# Fitting a helical minibinder to a HEPN domain

The binder covers a patch of a HEPN domain-containing protein from Rhodospirillales, where a helical stretch bearing isoleucines, aromatic rings and an arginine lies between loops rich in polar and charged groups.

Target sequence: MSGPDEQDIIQWQDALRWLERAMDDLRAVRVLLRDGITMQAAFHLQQAIEKSLKALLVVARQDVRKTHDLNTLADLARRHWPALVASPFALSYVSRWYIISRYPGDDDIGPTAAEVQAALPEVEALFSTVIDQAPAAVAPEAESIRQGGR

Starting binder sequence: NEIIEALRDILHALARAVEEAADEAEERAERGENVERNERLIRFYVRLLRRITRAERELEAAERQ

A model of the two together, with the target as the first chain:
Amino acid sequence: MSGPDEQDIIQWQDALRWLERAMDDLRAVRVLLRDGITMQAAFHLQQAIEKSLKALLVVARQDVRKTHDLNTLADLARRHWPALVASPFALSYVSRWYIISRYPGDDDIGPTAAEVQAALPEVEALFSTVIDQAPAAVAPEAESIRQGGR
Amino acid sequence: NEIIEALRDILHALARAVEEAADEAEERAERGENVERNERLIRFYVRLLRRITRAERELEAAERQ
């Protein structure tokens, strides 16, 4: 009985390491928003999405791409998980936050605290959707990760 | 409005292409390939992404009129 089921569990164990780091990013977003540190909150929100999508690629046995482009990662993930977050517009906007948050420039353009706050529940929903895919064998660990981010 | 939707699609596609170019420049710089040149390209691409974002927001504002 070894084989596909065992390989799926192995892939999920690896994916959970990505999801642990995504939860750390979500916790950082909440703290940084509370303290008014908007650009760093935006960076970590983008990172939470990136890591959640990379966890799905691990499960799908796809190479984890060295990219921060959320649209590319989402396109790949949707081939296996078509019910993922649907709006290309929302991902396109947040995808840029990885790089624009790290370089000084026109602060008038944002992202603003309101924009990061508005996106946070959508990213939390994506994270929960990925966690909900975990098979029974790893579901207790997956739930522990979700609960650790309360 | 068909024109506003077309412009939005163009701006999104352009932003995505610029983001991909910035990723490539970062990867090359990490490999030690033309480091100063690629770092200048990254800063140019970031500035361009900000201009695209401004255009997108102006388009959204026009749509609400």

All structures and outcomes here come from computation, not from experiment.

The binder has 65 residues, so every residue numbered 66 or higher belongs to the target. At the start, binder helix 1 lies against the target's Thr67 to Asp69 loop and reaches Ser95 and Arg96, while helix 2 crosses Ile99, Ile100 and the loop from Tyr103 to Ile109. Each variant is built from the best design so far, called the reference, and compared with it.

## A15Y and R50I

Swapping Ala15 in helix 1 for tyrosine and Arg50 in helix 2 for isoleucine is predicted to be severely damaging. In the reference, Ala15 grazes the target's Arg96, and Arg50 hydrogen-bonds to the backbone of Ile100, Tyr103 and Pro104. The variant cannot be placed reliably on the target. An isoleucine side chain cannot make those bonds, and tyrosine may crowd the alanine's space, so either swap could be responsible.

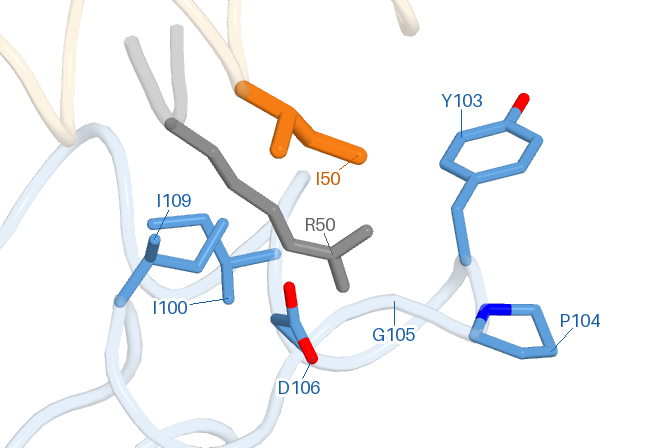
R50I near the target's Ile100, Tyr103 and Pro104, with the old side chain gray, the new one orange and target residues blue. Dashes in these pictures mark polar contacts in a single prediction; the text follows the consensus of the predictions, so the two can differ.

## R54Y

Tyrosine in place of Arg54, in helix 2, is predicted to be tolerated. The arginine forms a salt bridge with the target's Asp106 and leans on Ile109, whereas the tyrosine only brushes Ile109. Hydrogen bonds elsewhere are both gained and lost. The bridge seems dispensable in this setting, but without a gain the swap is not kept.

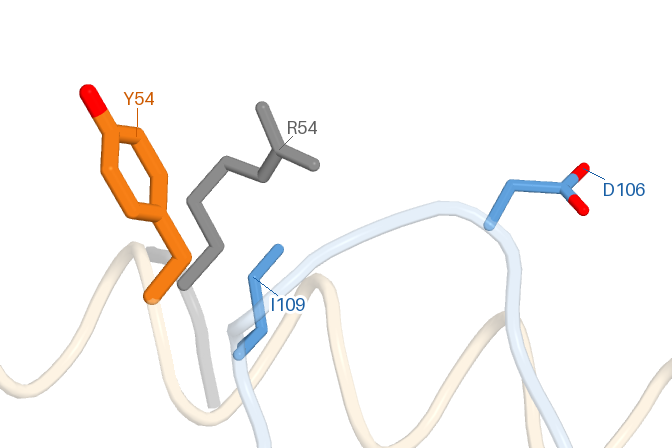
R54Y beside the target's Asp106 and Ile109.

## R57K

With lysine replacing Arg57 in helix 2, the variant scores above the reference. Lysine preserves the salt bridge to the target's Glu115 and the hydrogen bond to the Ile109 backbone, but rests against Tyr93 instead of Ile109. The binder's Arg50 also gains a bond to the Asp106 backbone and a salt bridge to Asp107, so the slimmer side chain may help the helix settle against this loop. Lys57 is carried forward.

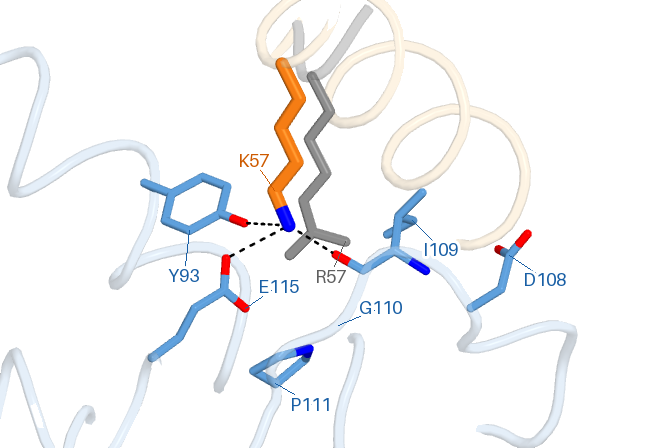
R57K among the target's Tyr93, Ile109 and Glu115.

## V46D and R50Y

Two helix 2 swaps, Val46 to aspartate and Arg50 to tyrosine, together score far below the reference. Val46 normally nestles among the target's Ile99, Ile100 and Tyr103, while Arg50 bonds to the adjoining backbone and pairs with Asp107. No dependable arrangement emerges for the variant. Burying a charge among hydrophobic groups and removing the arginine's bonds are both plausible costs, and they cannot be separated here.

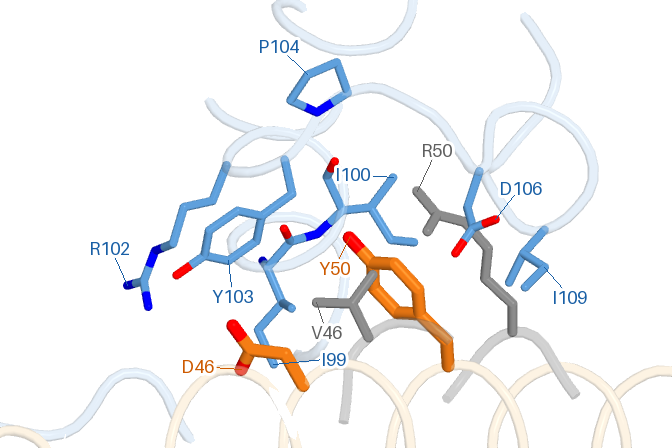
V46D and R50Y with the target's Ile99, Ile100, Tyr103 and Asp106.

## V46L

Leucine at position 46 scores about level with the reference. It meets the same target residues as valine, Ile99, Ile100 and Tyr103, although the binder's Ile42 loses Ile99 and Arg50 loses its bonds to Ile100 and Asp107. The patch appears to accept a larger hydrophobic group without rewarding it. Valine stays.

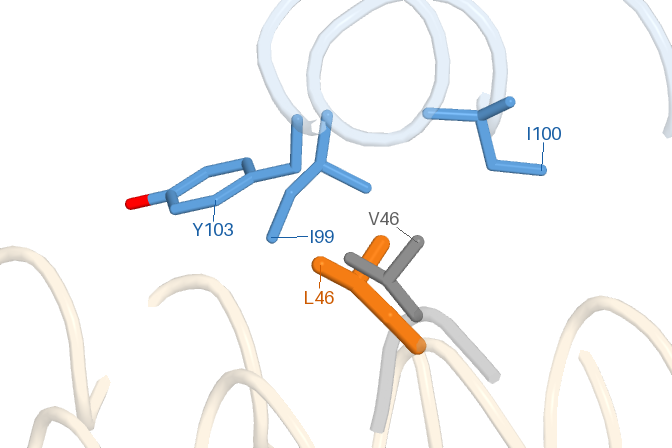
V46L against the target's Ile99, Ile100 and Tyr103.

## R43Q and E56D

Changing Arg43 to glutamine and Glu56 to aspartate, both in helix 2, is predicted to be tolerated. Arg43 only skims the target's Tyr103, and glutamine finds no lasting partner. Asp56 retains the glutamate's salt bridge with Arg96 and adds contact with Tyr93. Giving up a marginal contact while preserving a charge pair may explain the even result. Neither swap is adopted.

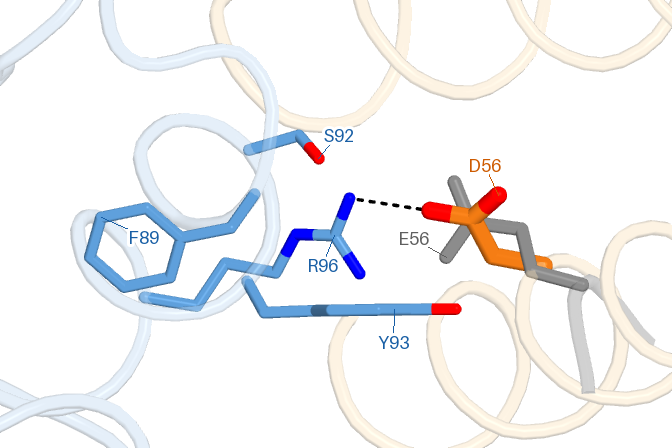
E56D near the target's Tyr93 and Arg96.

## D23E

Lengthening Asp23 in helix 1 to glutamate makes no appreciable predicted difference. Aspartate sits at the fringe of the target's Thr67 to Asp69 loop, while glutamate reaches far enough to hydrogen-bond to Thr67 and the His68 backbone. Such bonds compete with water, which may be why they bring no net benefit. The reference stands.

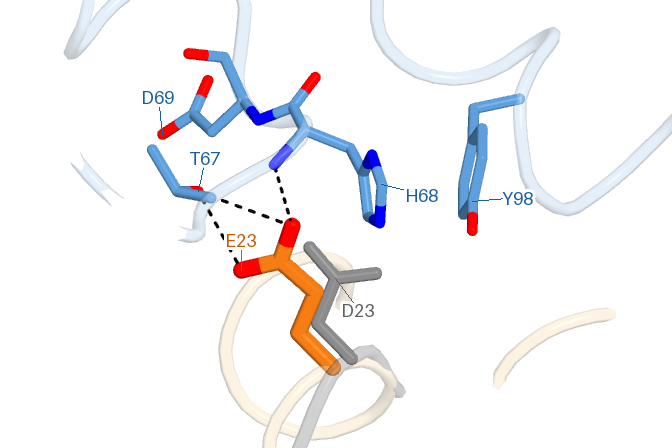
D23E beside the target's Thr67, His68 and Asp69.

## E20D

Shortening Glu20 in helix 1 to aspartate is predicted to be neutral. Either side chain puts a negative charge near the target's Asp69, so any repulsion presumably persists. Glu20 is retained.

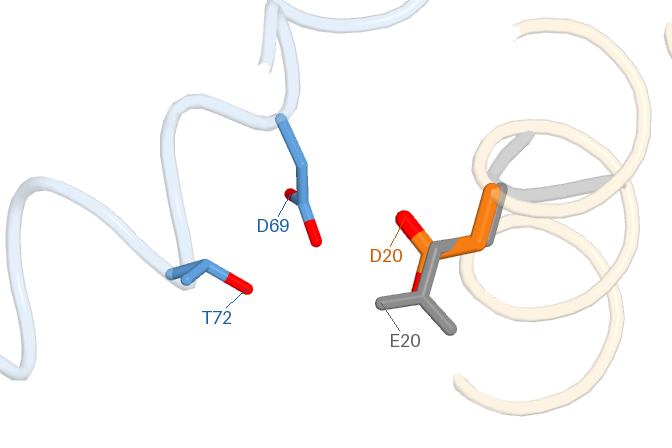
E20D with the target's Asp69 and Thr72.

## A15L and I42L

Leucines replacing Ala15 in helix 1 and Ile42 in helix 2 give a variant that scores below the reference. Leu15 makes fuller contact with the target's Arg96 than alanine does, while the binder's Leu49 loses touch with that arginine. Leu42 keeps the isoleucine's partners, Ile99 and Tyr103. These contacts do not clearly explain the decline, and both swaps are dropped.

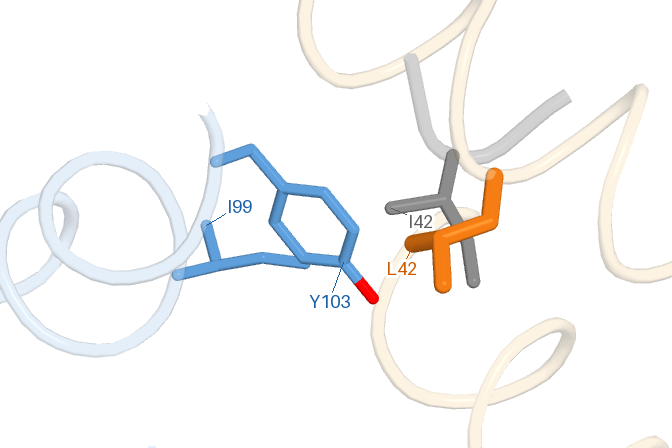
I42L next to the target's Ile99 and Tyr103.

## H12D

Aspartate in place of His12, in helix 1, is predicted to be tolerated. Histidine rests against the target's Ser92, and aspartate hydrogen-bonds to the same serine. One modest interaction apparently substitutes for another, and His12 remains.

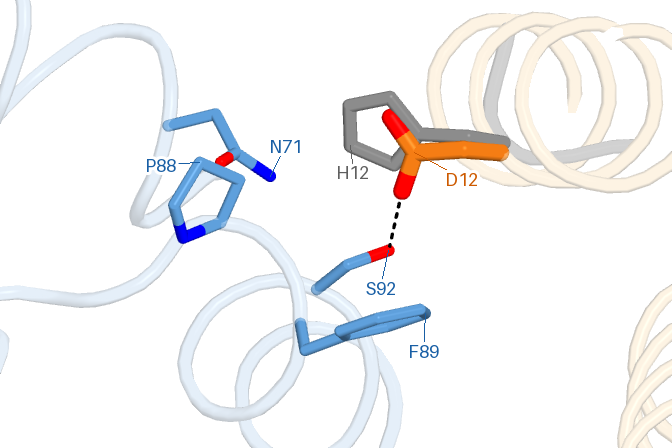
H12D near the target's Phe89 and Ser92.

## E19F

Replacing Glu19 in helix 1 with phenylalanine is predicted to be advantageous. Glutamate hydrogen-bonds to the target's Ser95 but holds its negative charge close to Asp69. The ring gives up that bond and fits among His68, Asp69, Ser95, Arg96, Tyr98 and Ile99. Relief of repulsion and a broader buried surface probably both contribute: a site with polar neighbours can still suit a hydrophobic ring. Phe19 joins the reference.

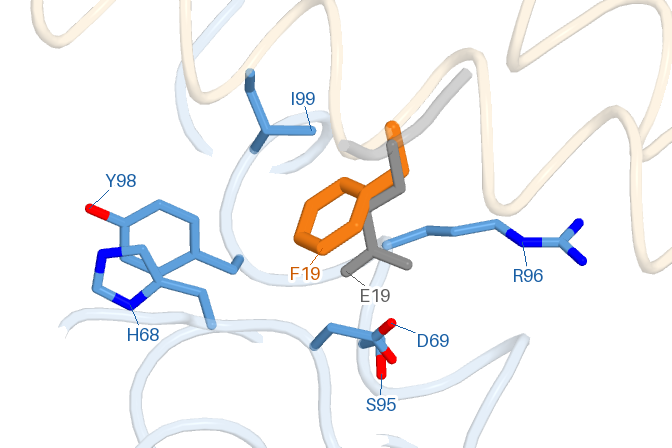
E19F among the target's His68, Asp69, Ser95, Tyr98 and Ile99.

## A22I

The variant with isoleucine for Ala22, in helix 1, scores below the reference. Isoleucine turns a glancing contact with the target's Ile99 into a firm one. However, the binder's Phe19 loses Tyr98, and Glu26 and Arg50 lose hydrogen bonds to Tyr103 and Asp106, respectively. Despite some gains elsewhere, the extra bulk may unsettle its neighbours. Alanine stays.

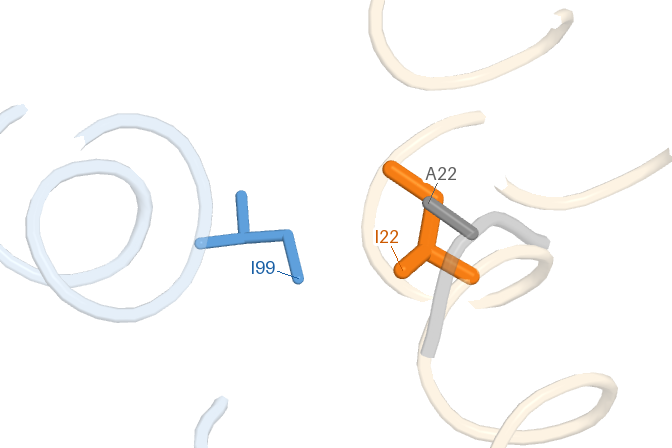
A22I facing the target's Ile99.

## L49K

Lysine at position 49, replacing a leucine in helix 2, is predicted to be severely damaging. Leu49 lies against the target's Arg96, whereas the variant yields no trustworthy complex. A positive charge beside that arginine, and near the hydrophobic Ile99 and Ile100, is a likely cause. The swap is discarded.

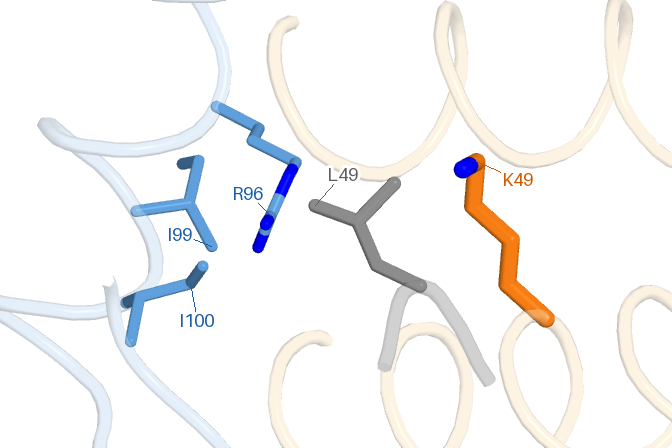
L49K with the target's Arg96, Ile99 and Ile100.

## T53Y

When Thr53 in helix 2 becomes tyrosine, the variant scores far below the reference. Threonine hydrogen-bonds to the target's Arg96 and touches Tyr93 and Ile109. Tyrosine keeps Tyr93 but otherwise reaches to Gly110 and bonds to Glu115, while the binder's Lys57 loses its bond to the Ile109 backbone. As the binder sits here, the ring seems to displace more useful interactions than it supplies. The reference is unchanged.

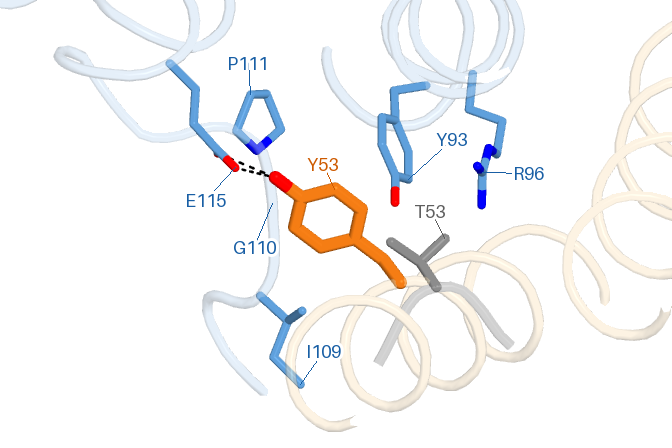
T53Y among the target's Tyr93, Arg96, Gly110 and Glu115.

## R8N

Asparagine in place of Arg8, early in helix 1, is predicted to be advantageous. Arginine lies against the target's Phe89, whereas asparagine hydrogen-bonds to Arg96, and the whole binder shifts. Its Leu11 now meets Arg96, Val18 meets Ile99 and Asp23 bonds to Thr67. Glu20 moves away from the like-charged Asp69, although His12 loses Phe89 and Phe19 loses Arg96. The benefit may owe as much to this reseating as to the new bond. Asn8 is carried forward.

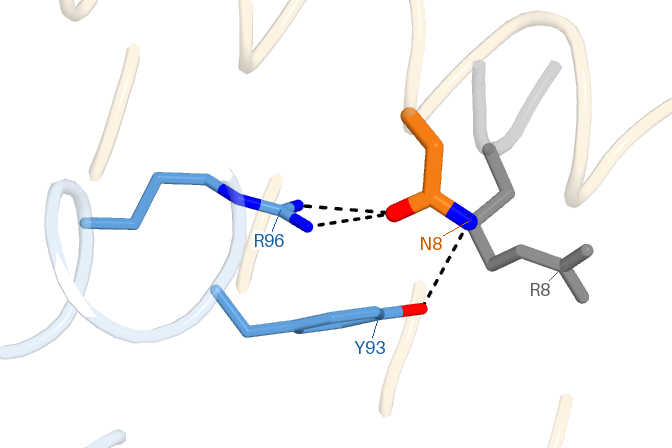
R8N near the target's Tyr93 and Arg96, with the old binder overlaid on the new pose.

## R54V

Valine at position 54 scores below the reference. Arg54 now pairs with the target's Asp107 and touches Ile109, and valine keeps only the latter contact. The binder's Leu49 also loses Ile100. The missing salt bridge may matter, but tyrosine is tolerated here in the starting design, so any need for the charge seems to depend on the pose or the replacement. Arg54 stays.

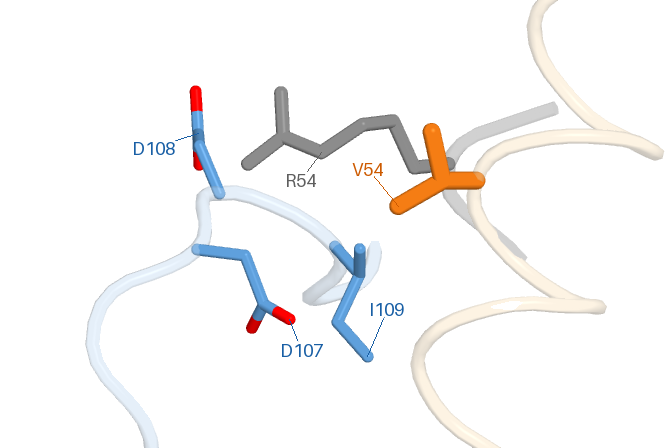
R54V beside the target's Asp107 and Ile109.

## T53Y and A62R

Tyrosine for Thr53 together with arginine for Ala62, both in helix 2, scores above the reference, and both are kept. Thr53 touches only the target's Ile109 in this pose. Tyr53 settles among Arg96, Trp97, Ile100, Ile109 and Gly110, hydrogen-bonding to Trp97 and the Gly110 backbone. The binder's His12 also gains contacts with Ser92, Tyr93 and Arg96. Position 62 has no stable target contact before or after.

T53Y alone is predicted to be severely damaging before R8N, so the shifted pose plausibly gives the ring a better site. No variant isolates it in this background, however, and Arg62 could contribute indirectly.

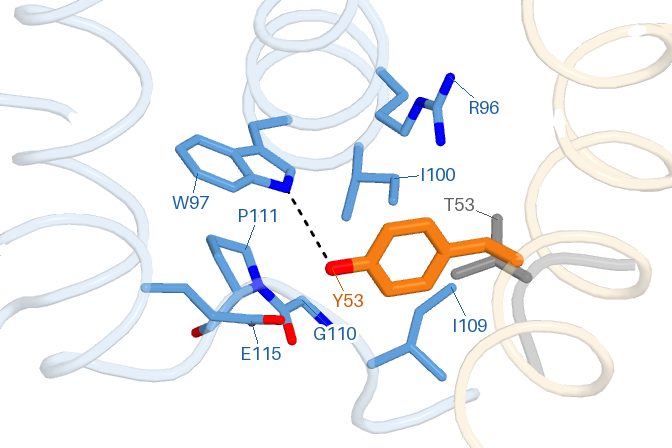
T53Y among the target's Arg96, Trp97, Ile100, Ile109 and Gly110.

## The resulting design and what the target wants

The best design combines R8N, E19F, T53Y, R57K and A62R. It scores far above the starting binder, and its interface is predicted with confidence.

Final binder sequence: NEIIEALNDILHALARAVFEAADEAEERAERGENVERNERLIRFYVRLLRRIYRAEKELEARERQ

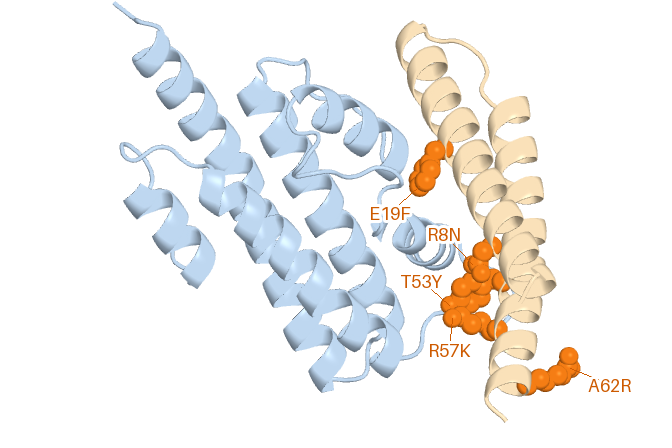
The whole final complex, with the target pale blue, the binder pale orange and side chains that differ from the start as orange spheres.

On binder helix 1, the predictions favor a small, neutral polar group at position 8 that can bond to the target's Arg96, and an aromatic ring rather than an acid at 19, between Asp69 and Ile99. Position 22 fares better as alanine than as isoleucine, while the polar swaps tried at 12, 20 and 23 matter little.

On helix 2, they favor aliphatic side chains at 46 and 49 to cover the target's Ile99, Ile100 and Tyr103. Arginine at 50 appears to anchor the loop backbone, though it is only ever replaced alongside another swap. Arg54 and Lys57 complement the acidic Asp107 and Glu115. Tyrosine at 53 fills the site beside Trp97, but is favored only in the design that also carries Asn8 and Arg62.

The predictions argue against placing charge on the hydrophobic patch, stripping away the backbone bonds at 50, or adding bulk where it displaces neighbouring interactions. They favor judging each side chain in the binder's current pose, because a shift can change the surface it faces.